The target was a dinitrogenase iron-molybdenum cofactor biosynthesis domain-containing protein from Archaeoglobales.

Target sequence: MRIAATTLKGGIDDIVTPQFGRTATFTIVDYDGGVKNVEVVENRAASQSSGAGIAAAQMLVDKKVEVLLTGHVGPKAMNVLRAAGIRAFVAEGLRVRDAVEKLLKGELEEITAPSSGMGKGMGRGMGGGRGRGMGGGMGGGRWR

Starting nanobody, numbered sequentially along the chain: EVQLVESGGGLVQAGGSLRLSCVASGIIIENYILAWYRQPPGNERDWVATILGGHPFYADSVKGRFTVSRDNAKNTLYLQMNSLEPEDTATYYCWDERNRIWGQGTLVTVSS

Folding the sequences together gives this model.
């Protein structure tokens, strides 16, 4: 499975950054019973005046990414990802290594609706299937 | 309403095999992340295996012995458990990541 994480410097031990379209790099992990390869790719779309999210999403499509680990995805980028069958998950603030482990355990919240990243953790509600939460609990039957 | 119903648990001797089933309703499992967890007596739930995007993933403790699969026509997730050991004794649960729902569980007891 080919997994992309939004990162700053990149690498399996770097931190997943909150913004998709303007992230500095993508860390691309090939996972098959373990980490088989780690590739760091510069996000050339980050400097665009507009359409950075769409261009970044298209790059992931071209790289044959199946899963995206990030914080927030804008509406136009989300449309590209969804149309390509790329599933996105909330993993900001986690090391890429730890985010991949949580992904495989089904512990990360899937991003099913776009968000701007504004109001994270403060004064901003999420309804229905648009909720964002880091470390949504396994064990003990917690529902959120 | 989303429901997950596990079955196929029972008593088996060490070295034996069992196949667990998780029948889903209210979702189309092909589009979801489904996982198997287990809770040994007196312990927390531990991750066992996941299907994500048609790819199977396993905890190190079960790799090579257990196989997770799905039958989309039956809307059913399976766990084939081979070479069972007493340490595999647990209640096995199906987990739906998106809806954050557990099944009721099925008990597996492996005797020496």
């Amino acid at each position: 499975m080919r997994i992309a994480a939004t990162t700053l410097k990149g690498g399996i031990d770097d931190i997943v950054t909150p913004q998709f379209g303007r992230t500095a790099t993508f860390t691309i992990v090939d996972y098959d019973g373990g980490v088989k390869n780690v590739e760091v790719v510069e996000n050339r779309a980050a400097s665009q005046s507009s359409g950075a999210g769409i261009a970044a999403a298209q790059m992931l499509v071209d790289k044959k990414v199946e899963v995206l680990l990030t914080g927030h995805v804008g509406p136009k980028a989300m449309n590209v990802l969804r149309a390509a069958g790329i599933r996105a998950f909330v993993a900001e603030g986690l090391r890429v290594r730890d985010a991949v482990e949580k992904l495989l355990k089904g512990e990360l919240e899937e991003i099913t609706a776009p968000s701007s990243g504004m109001g994270k953790g403060m004064g901003r509600g999420m309804g229905g299937g648009r909720g964002r939460g880091m470390g949504g609990g396994m064990g003990g039957g917690r529902w959120r | 309403e989303v429901q997950l119903v596990e079955s196929g648990g029972g008593l088996v001797q060490a070295g034996g095999s069992l196949r667990l089933s998780c029948v889903a309703s209210g979702i189309i499992i092909e589009n979801y992340i489904l996982a198997w967890y287990r809770q040994p007596p007196g312990n927390e739930r531990d991750w066992v295996a996941t299907i994500l995007g048609g790819h199977p993933f396993y905890a190190d403790s079960v790799k090579g012995r257990f196989t997770v699969s799905r039958d989309n026509a039956k809307n059913t997730l399976y766990l084939q458990m081979n070479s069972l050991e007493p340490e595999d004794t647990a209640t096995y649960y199906c987990w739906d990541e998106r809806n954050r729902i557990w099944g009721q569980g099925t008990l597996v007891t492996v005797s020496s």

Every structure described here, and every gain, loss or lack of change in binding, was a computational estimate rather than a measurement.

The first step swapped the binder's tyrosine 32 to histidine, in CDR1, and predicted binding went up relative to the starting design. Tyr32 had only grazed the target's Arg87, and His32 did the same. The binder settled into a somewhat different position, which the smaller ring may have allowed, but the contacts themselves did not explain the gain. The design with His32 became the baseline.

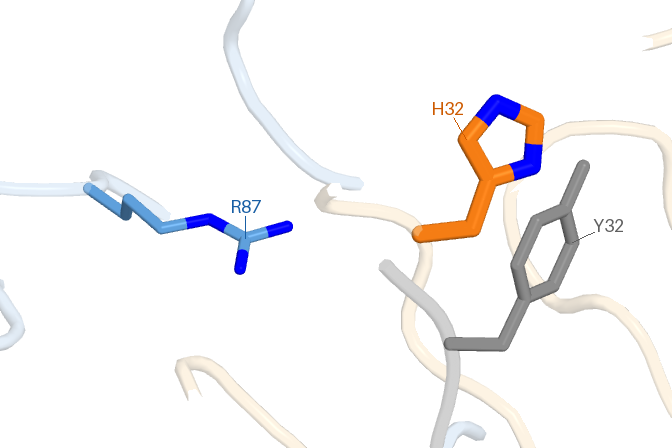
Tyrosine 32 to histidine beside the target's Arg87, with the old side chain in gray, the new one in orange and target residues in blue. The close-ups each come from a single predicted structure, whose polar contacts are dashed; the text follows the consensus of the predictions, so the two can differ.

With alanine 35 to aspartate engineered into CDR1, the binder was predicted to be a far looser partner for the target. Ala35 had made only light contact with the target's Lys105, and the aspartate variant could not be placed on the target with confidence. An acid near a lysine might sound attractive, but a carboxylate needs water or well-placed polar partners, and a spot that suited a methyl group may have offered neither. The baseline kept Ala35.

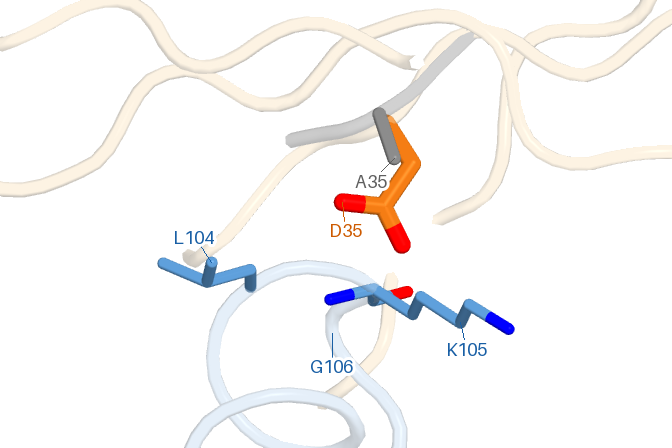
Alanine 35 to aspartate, overlaid on the earlier design's pose, with the target's Leu104, Lys105 and Gly106.

Changing threonine 50 to phenylalanine, in CDR2, was expected to make binding much weaker. Thr50 had done two jobs at the end of a target helix, resting against Leu104 and hydrogen bonding to that residue's backbone. With Phe50, no reliable binding arrangement emerged. Phenylalanine has no hydroxyl to offer and is considerably larger, so it probably both removed the bond and crowded the helix. Thr50 stayed.

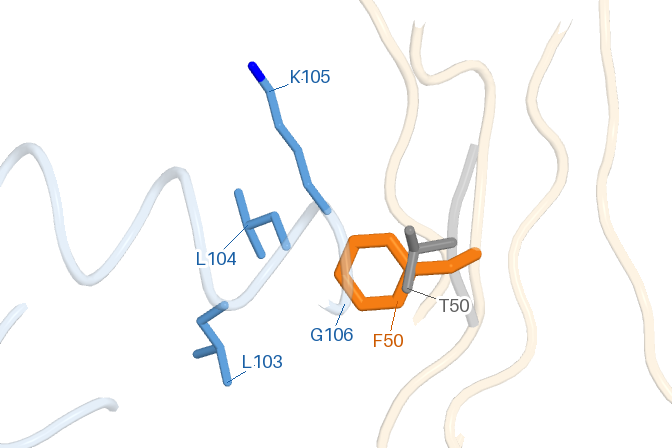
Threonine 50 to phenylalanine, overlaid on the earlier design's pose, with the target's Leu103, Leu104, Lys105 and Gly106.

The arginine 100 to tyrosine variant, altered in CDR3, looked in the predictions like a worse binder than the baseline. Arg100 had brushed the target's Glu107, along with Arg124, Gly128, Gly129 and Gly131 in its glycine-rich tail. Tyr100 lay more fully against Arg124 but gave up the other light contacts, and the binder moved. Leaning on a tail that is probably flexible may have been worth less than a positive charge near Glu107. The swap was dropped.

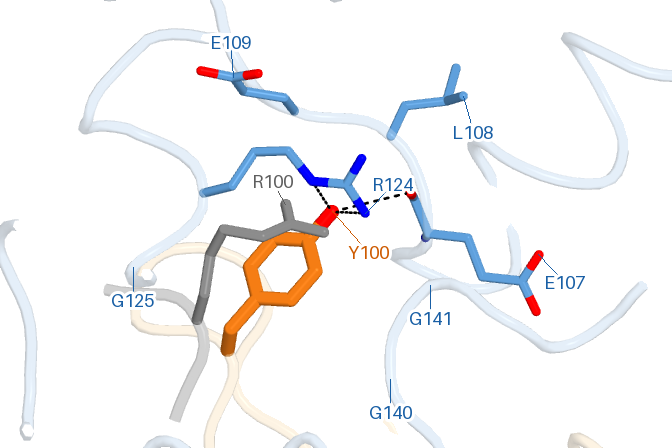
Arginine 100 to tyrosine, with the target's Glu107, Leu108, Glu109, Arg124, Gly125, Gly140 and Gly141.

Carrying isoleucine 33 to valine in CDR1, the binder was predicted to attach to the target more firmly. Both side chains sat against Phe89, on a target strand, although the binder's placement changed with the swap. Valine keeps the branched, hydrophobic character of isoleucine while being a carbon shorter. It plausibly preserved the contact with the aromatic ring and let the surrounding surfaces fit together more comfortably. Val33 joined His32 in the baseline.

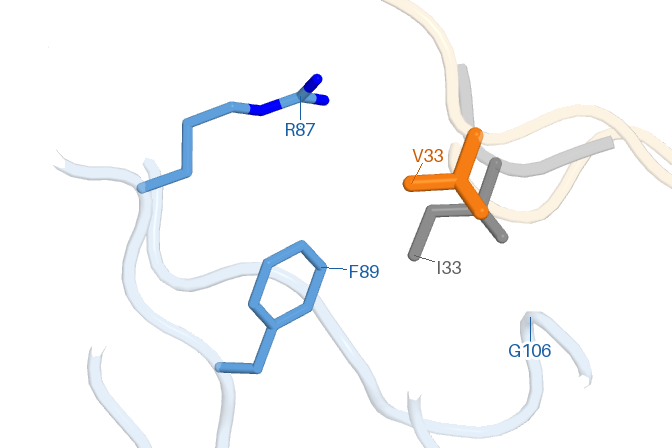
Isoleucine 33 to valine, with the target's Arg87, Phe89 and Gly106.

The next step took the binder's asparagine 31 to aspartate, also in CDR1, and computed binding stayed about level with the baseline. Asn31 had been linked to the target's Arg87 by a backbone hydrogen bond, and Asp31 kept that link. Such a bond can survive a change of side chain, which probably explained the tolerance. The new negative charge formed no salt bridge with the arginine, showing that a nearby opposite charge does not guarantee one. Asn31 was retained.

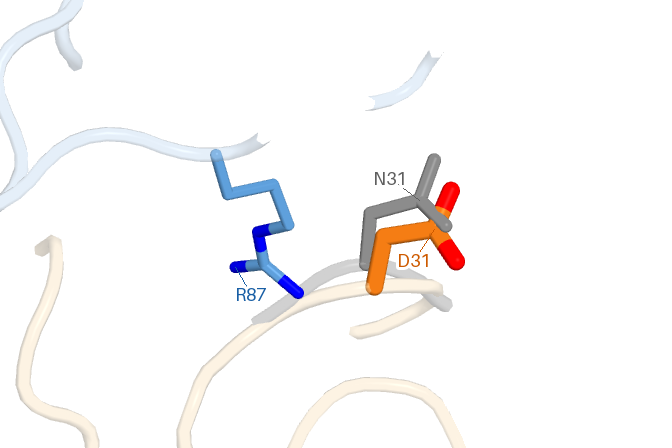
Asparagine 31 to aspartate beside the target's Arg87, with the old binder overlaid on the new pose.

When phenylalanine 57 to tyrosine was built into CDR2, the model made the binder a looser partner. Phe57 had nestled against a largely hydrophobic patch formed by the target's Met1, Tyr31 and Leu104. Tyr57 reached the same residues, but the binder was displaced and its neighboring His55 lost a hydrogen bond to the target's Glu66. The added hydroxyl gained no bond of its own, and making room for it may have pulled that pair apart. The baseline was unchanged.

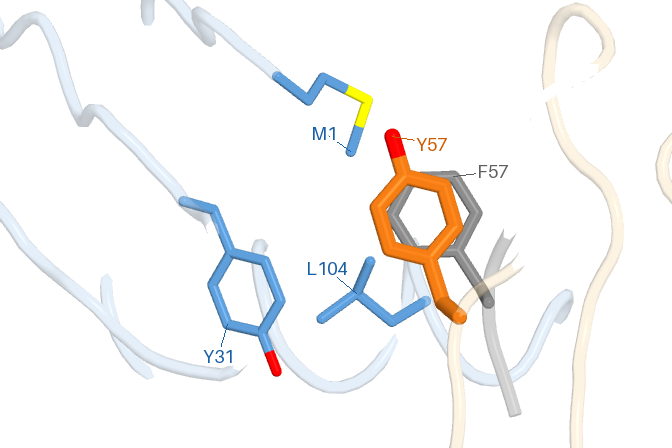
Phenylalanine 57 to tyrosine, with the target's Met1, Tyr31 and Leu104.

Swapping phenylalanine 57 to glycine was expected to weaken binding greatly. Where the ring had bridged the target's Met1, Tyr31 and Leu104, Gly57 held no consistent contact at all, and the binder sat differently. Removing the side chain presumably left the patch uncovered, and glycine's flexibility may also have loosened this part of CDR2. Phe57 remained in place.

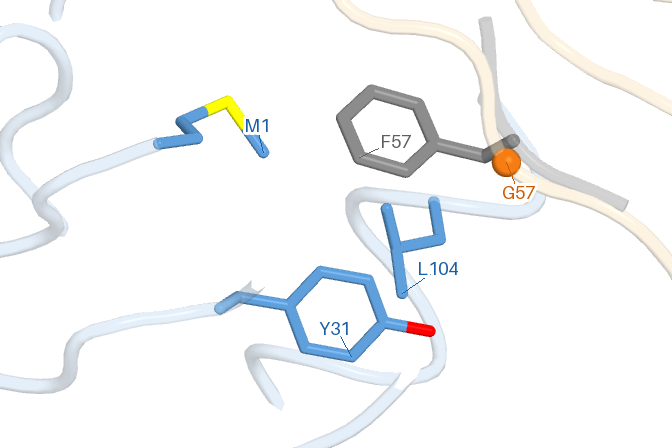
Phenylalanine 57 to glycine, with the target's Met1, Tyr31 and Leu104.

The variant with valine 33 to tyrosine in CDR1 came out of the modelling as a far worse binder than the baseline. Val33 had touched just the target's Phe89. Tyr33 kept that contact, extended to Leu103 and Gly106, and hydrogen bonded to the backbones of Leu103, Leu104 and Gly106. The binder repositioned, and its framework Trp47 also gained a hydrogen bond to the Leu104 backbone.

These added contacts did not account for the loss. One possibility was that the large ring forced a less favorable fit overall, in line with valine having outperformed the longer isoleucine. A richer set of contacts did not mean a better design, and Val33 was kept.

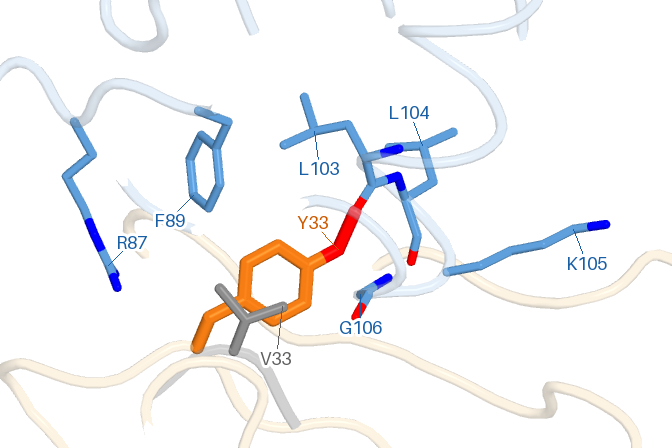
Valine 33 to tyrosine, with the target's Arg87, Phe89, Leu103, Leu104, Lys105 and Gly106.

With phenylalanine 57 to aspartate in CDR2, the binder was expected to hold the target much less firmly. The ring's contacts with the target's Met1, Tyr31 and Leu104 gave way to a complex too uncertain to interpret. A short, charged side chain is a poor match for a hydrophobic surface. Taken with the tyrosine and glycine results, this suggested that the site wanted a sizeable nonpolar group with no polar tip. The baseline again kept Phe57.

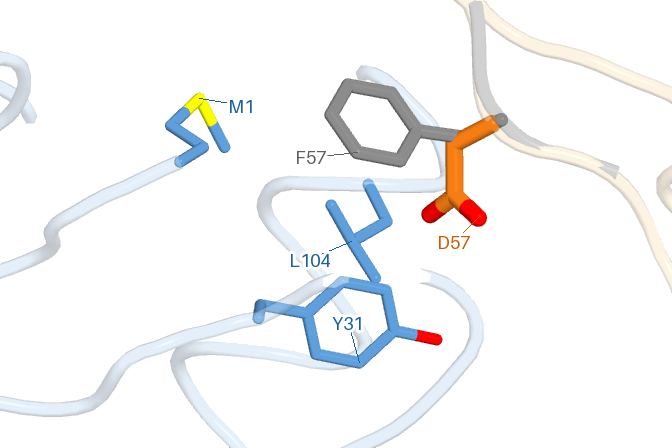
Phenylalanine 57 to aspartate, overlaid on the earlier design's pose, with the target's Met1, Tyr31 and Leu104.

Another step in CDR2 changed leucine 52 to proline, and predicted binding fell far below the baseline. Leu52 had made a hydrophobic contact with Leu103 on the target's helix, whereas the proline variant found no dependable way to dock. Proline has less reach than leucine, lacks a backbone NH and restricts the chain's geometry. It could therefore have both lost the contact and distorted the loop carrying the binder's His55 and Phe57. Leu52 stayed.

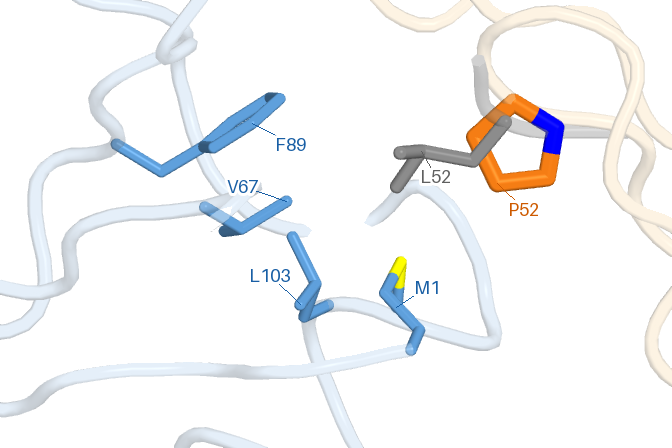
Leucine 52 to proline, overlaid on the earlier design's pose, with the target's Met1, Val67, Phe89 and Leu103.

Once arginine 98 to asparagine was introduced into CDR3, the target was predicted to find the binder a looser partner. Arg98 had formed a salt bridge with the target's Glu110, while lying close to the similarly charged Arg87. Asn98 removed that potential repulsion and still hydrogen bonded to Glu110, but the salt bridge was gone. The binder also shifted, and its Glu97 lost a hydrogen bond to the Glu110 backbone. The charge pair and its neighboring bond apparently outweighed the cost of sitting near Arg87, and Arg98 was retained.

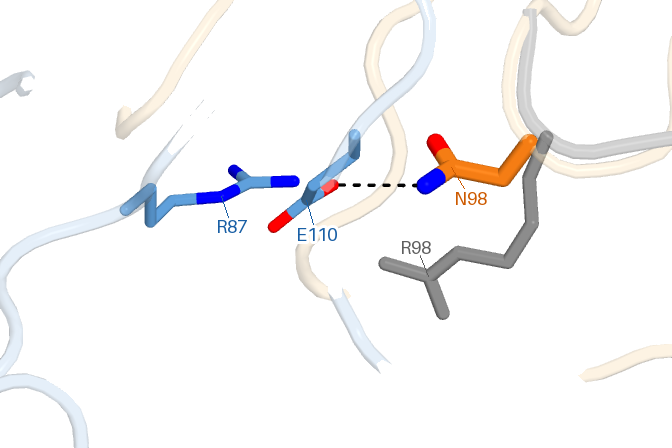
Arginine 98 to asparagine, with the target's Arg87 and Glu110.

Putting tryptophan 95 to isoleucine into CDR3 was predicted to make binding far weaker. Trp95 had hydrogen bonded to the backbone of the target's Gly106, just past the helix. With Ile95, the binder's position on the target could not be established. Isoleucine is hydrophobic, but it has neither the indole NH that can donate such a bond nor the broad, flat ring, and either loss may have mattered. The swap was not carried forward.

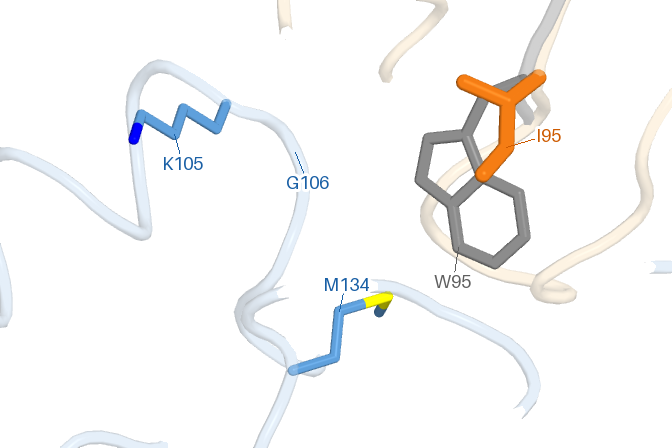
Tryptophan 95 to isoleucine, overlaid on the earlier design's pose, with the target's Lys105, Gly106 and Met134.

The threonine 50 to tryptophan variant, in CDR2, appeared by computation to be a much poorer binder than the baseline. In place of Thr50's close fit and backbone hydrogen bond at the target's Leu104, there was no trustworthy model of the complex. Unlike phenylalanine, tryptophan can donate a hydrogen bond, but from a much larger and differently shaped side chain. The similar results for both aromatics pointed to limited room here. The baseline kept Thr50.

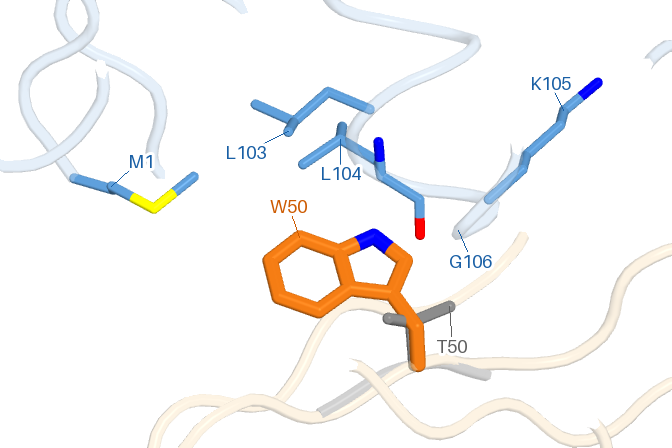
Threonine 50 to tryptophan, overlaid on the earlier design's pose, with the target's Met1, Leu103, Leu104, Lys105 and Gly106.

Bearing tryptophan 95 to aspartate in CDR3, the binder was predicted to attach far less firmly. Trp95 had bonded to the target's Gly106 backbone, while Asp95 yielded no convincing bound arrangement. A charged aspartate cannot donate a hydrogen bond to a backbone carbonyl, and it fills little of the space left by an indole. Neither this polar replacement nor the nonpolar isoleucine supplied tryptophan's combination of bulk and a donor, which probably explained both outcomes. Trp95 remained.

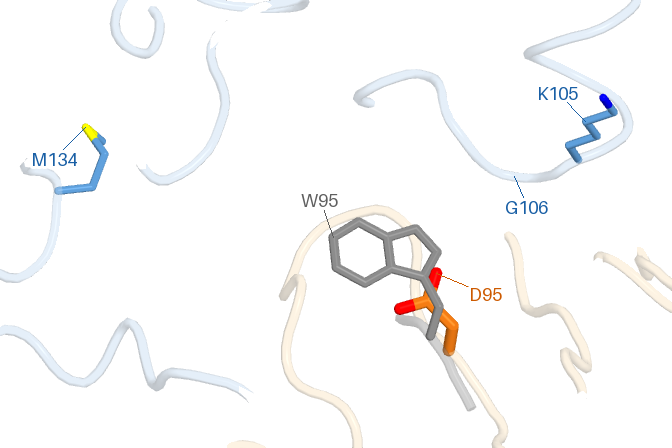
Tryptophan 95 to aspartate, with the target's Lys105, Gly106 and Met134.

The following step swapped the binder's glycine 54 to proline, in CDR2, and predicted binding rose above the baseline. Neither Gly54 nor Pro54 was in sustained contact with the target, so direct interactions did not explain the gain. Proline may have stiffened the loop in a shape that presented Leu52, His55 and Phe57 well. Unlike the proline at position 52, this one displaced no side chain that touched the target. Pro54 was carried forward.

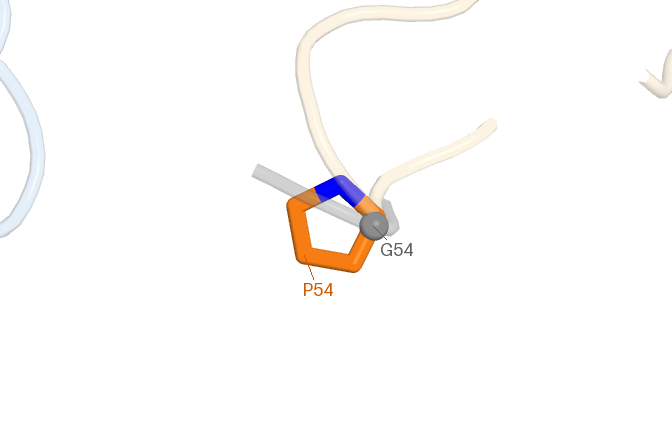
Glycine 54 to proline, with no target residue near enough to be drawn.

The best design overall combined tyrosine 32 to histidine, isoleucine 33 to valine and glycine 54 to proline. It was predicted to bind far better than the starting nanobody, with a confidently modelled interface.

Final sequence: EVQLVESGGGLVQAGGSLRLSCVASGIIIENHVLAWYRQPPGNERDWVATILGPHPFYADSVKGRFTVSRDNAKNTLYLQMNSLEPEDTATYYCWDERNRIWGQGTLVTVSS

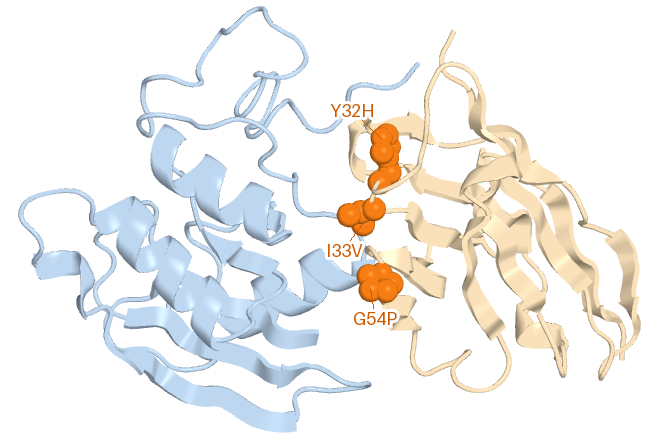
The whole final complex, with the target in pale blue, the binder in pale orange and the side chains that differ from the start as orange spheres.

The predictions favored a binder that gripped the target's Leu103 to Gly106 stretch through snug hydrophobic contacts and hydrogen bonds to the backbone. That called for a small hydroxyl-bearing residue at binder position 50, as threonine provided against Leu104, and tryptophan at 95 to bond with Gly106. Beside this stretch, the models preferred phenylalanine at 57 over the target's Met1, Tyr31 and Leu104, leucine at 52 against Leu103 and Phe89, and compact valine at 33 against Phe89. Arginine was favored at 98, pairing with Glu110, and also at 100, although its partners there varied between models.

Other contacts in the final model were never tested by a swap. The binder's Tyr37, Trp47, His55, Lys63 and Glu97 met the target's Lys105 backbone, Leu104 and Lys105, Glu66, Gly33 backbone and Glu110 backbone, respectively.

The predictions argued against large aromatics at binder positions 33 and 50, aspartate at 35, 57 or 95, proline at 52, a hydroxyl on the ring at 57, and loss of bulk at 57 or 95. They favored leaving the main anchors intact and making small adjustments around them, with histidine at 32, valine at 33 and proline at 54, where the loop did not touch the target.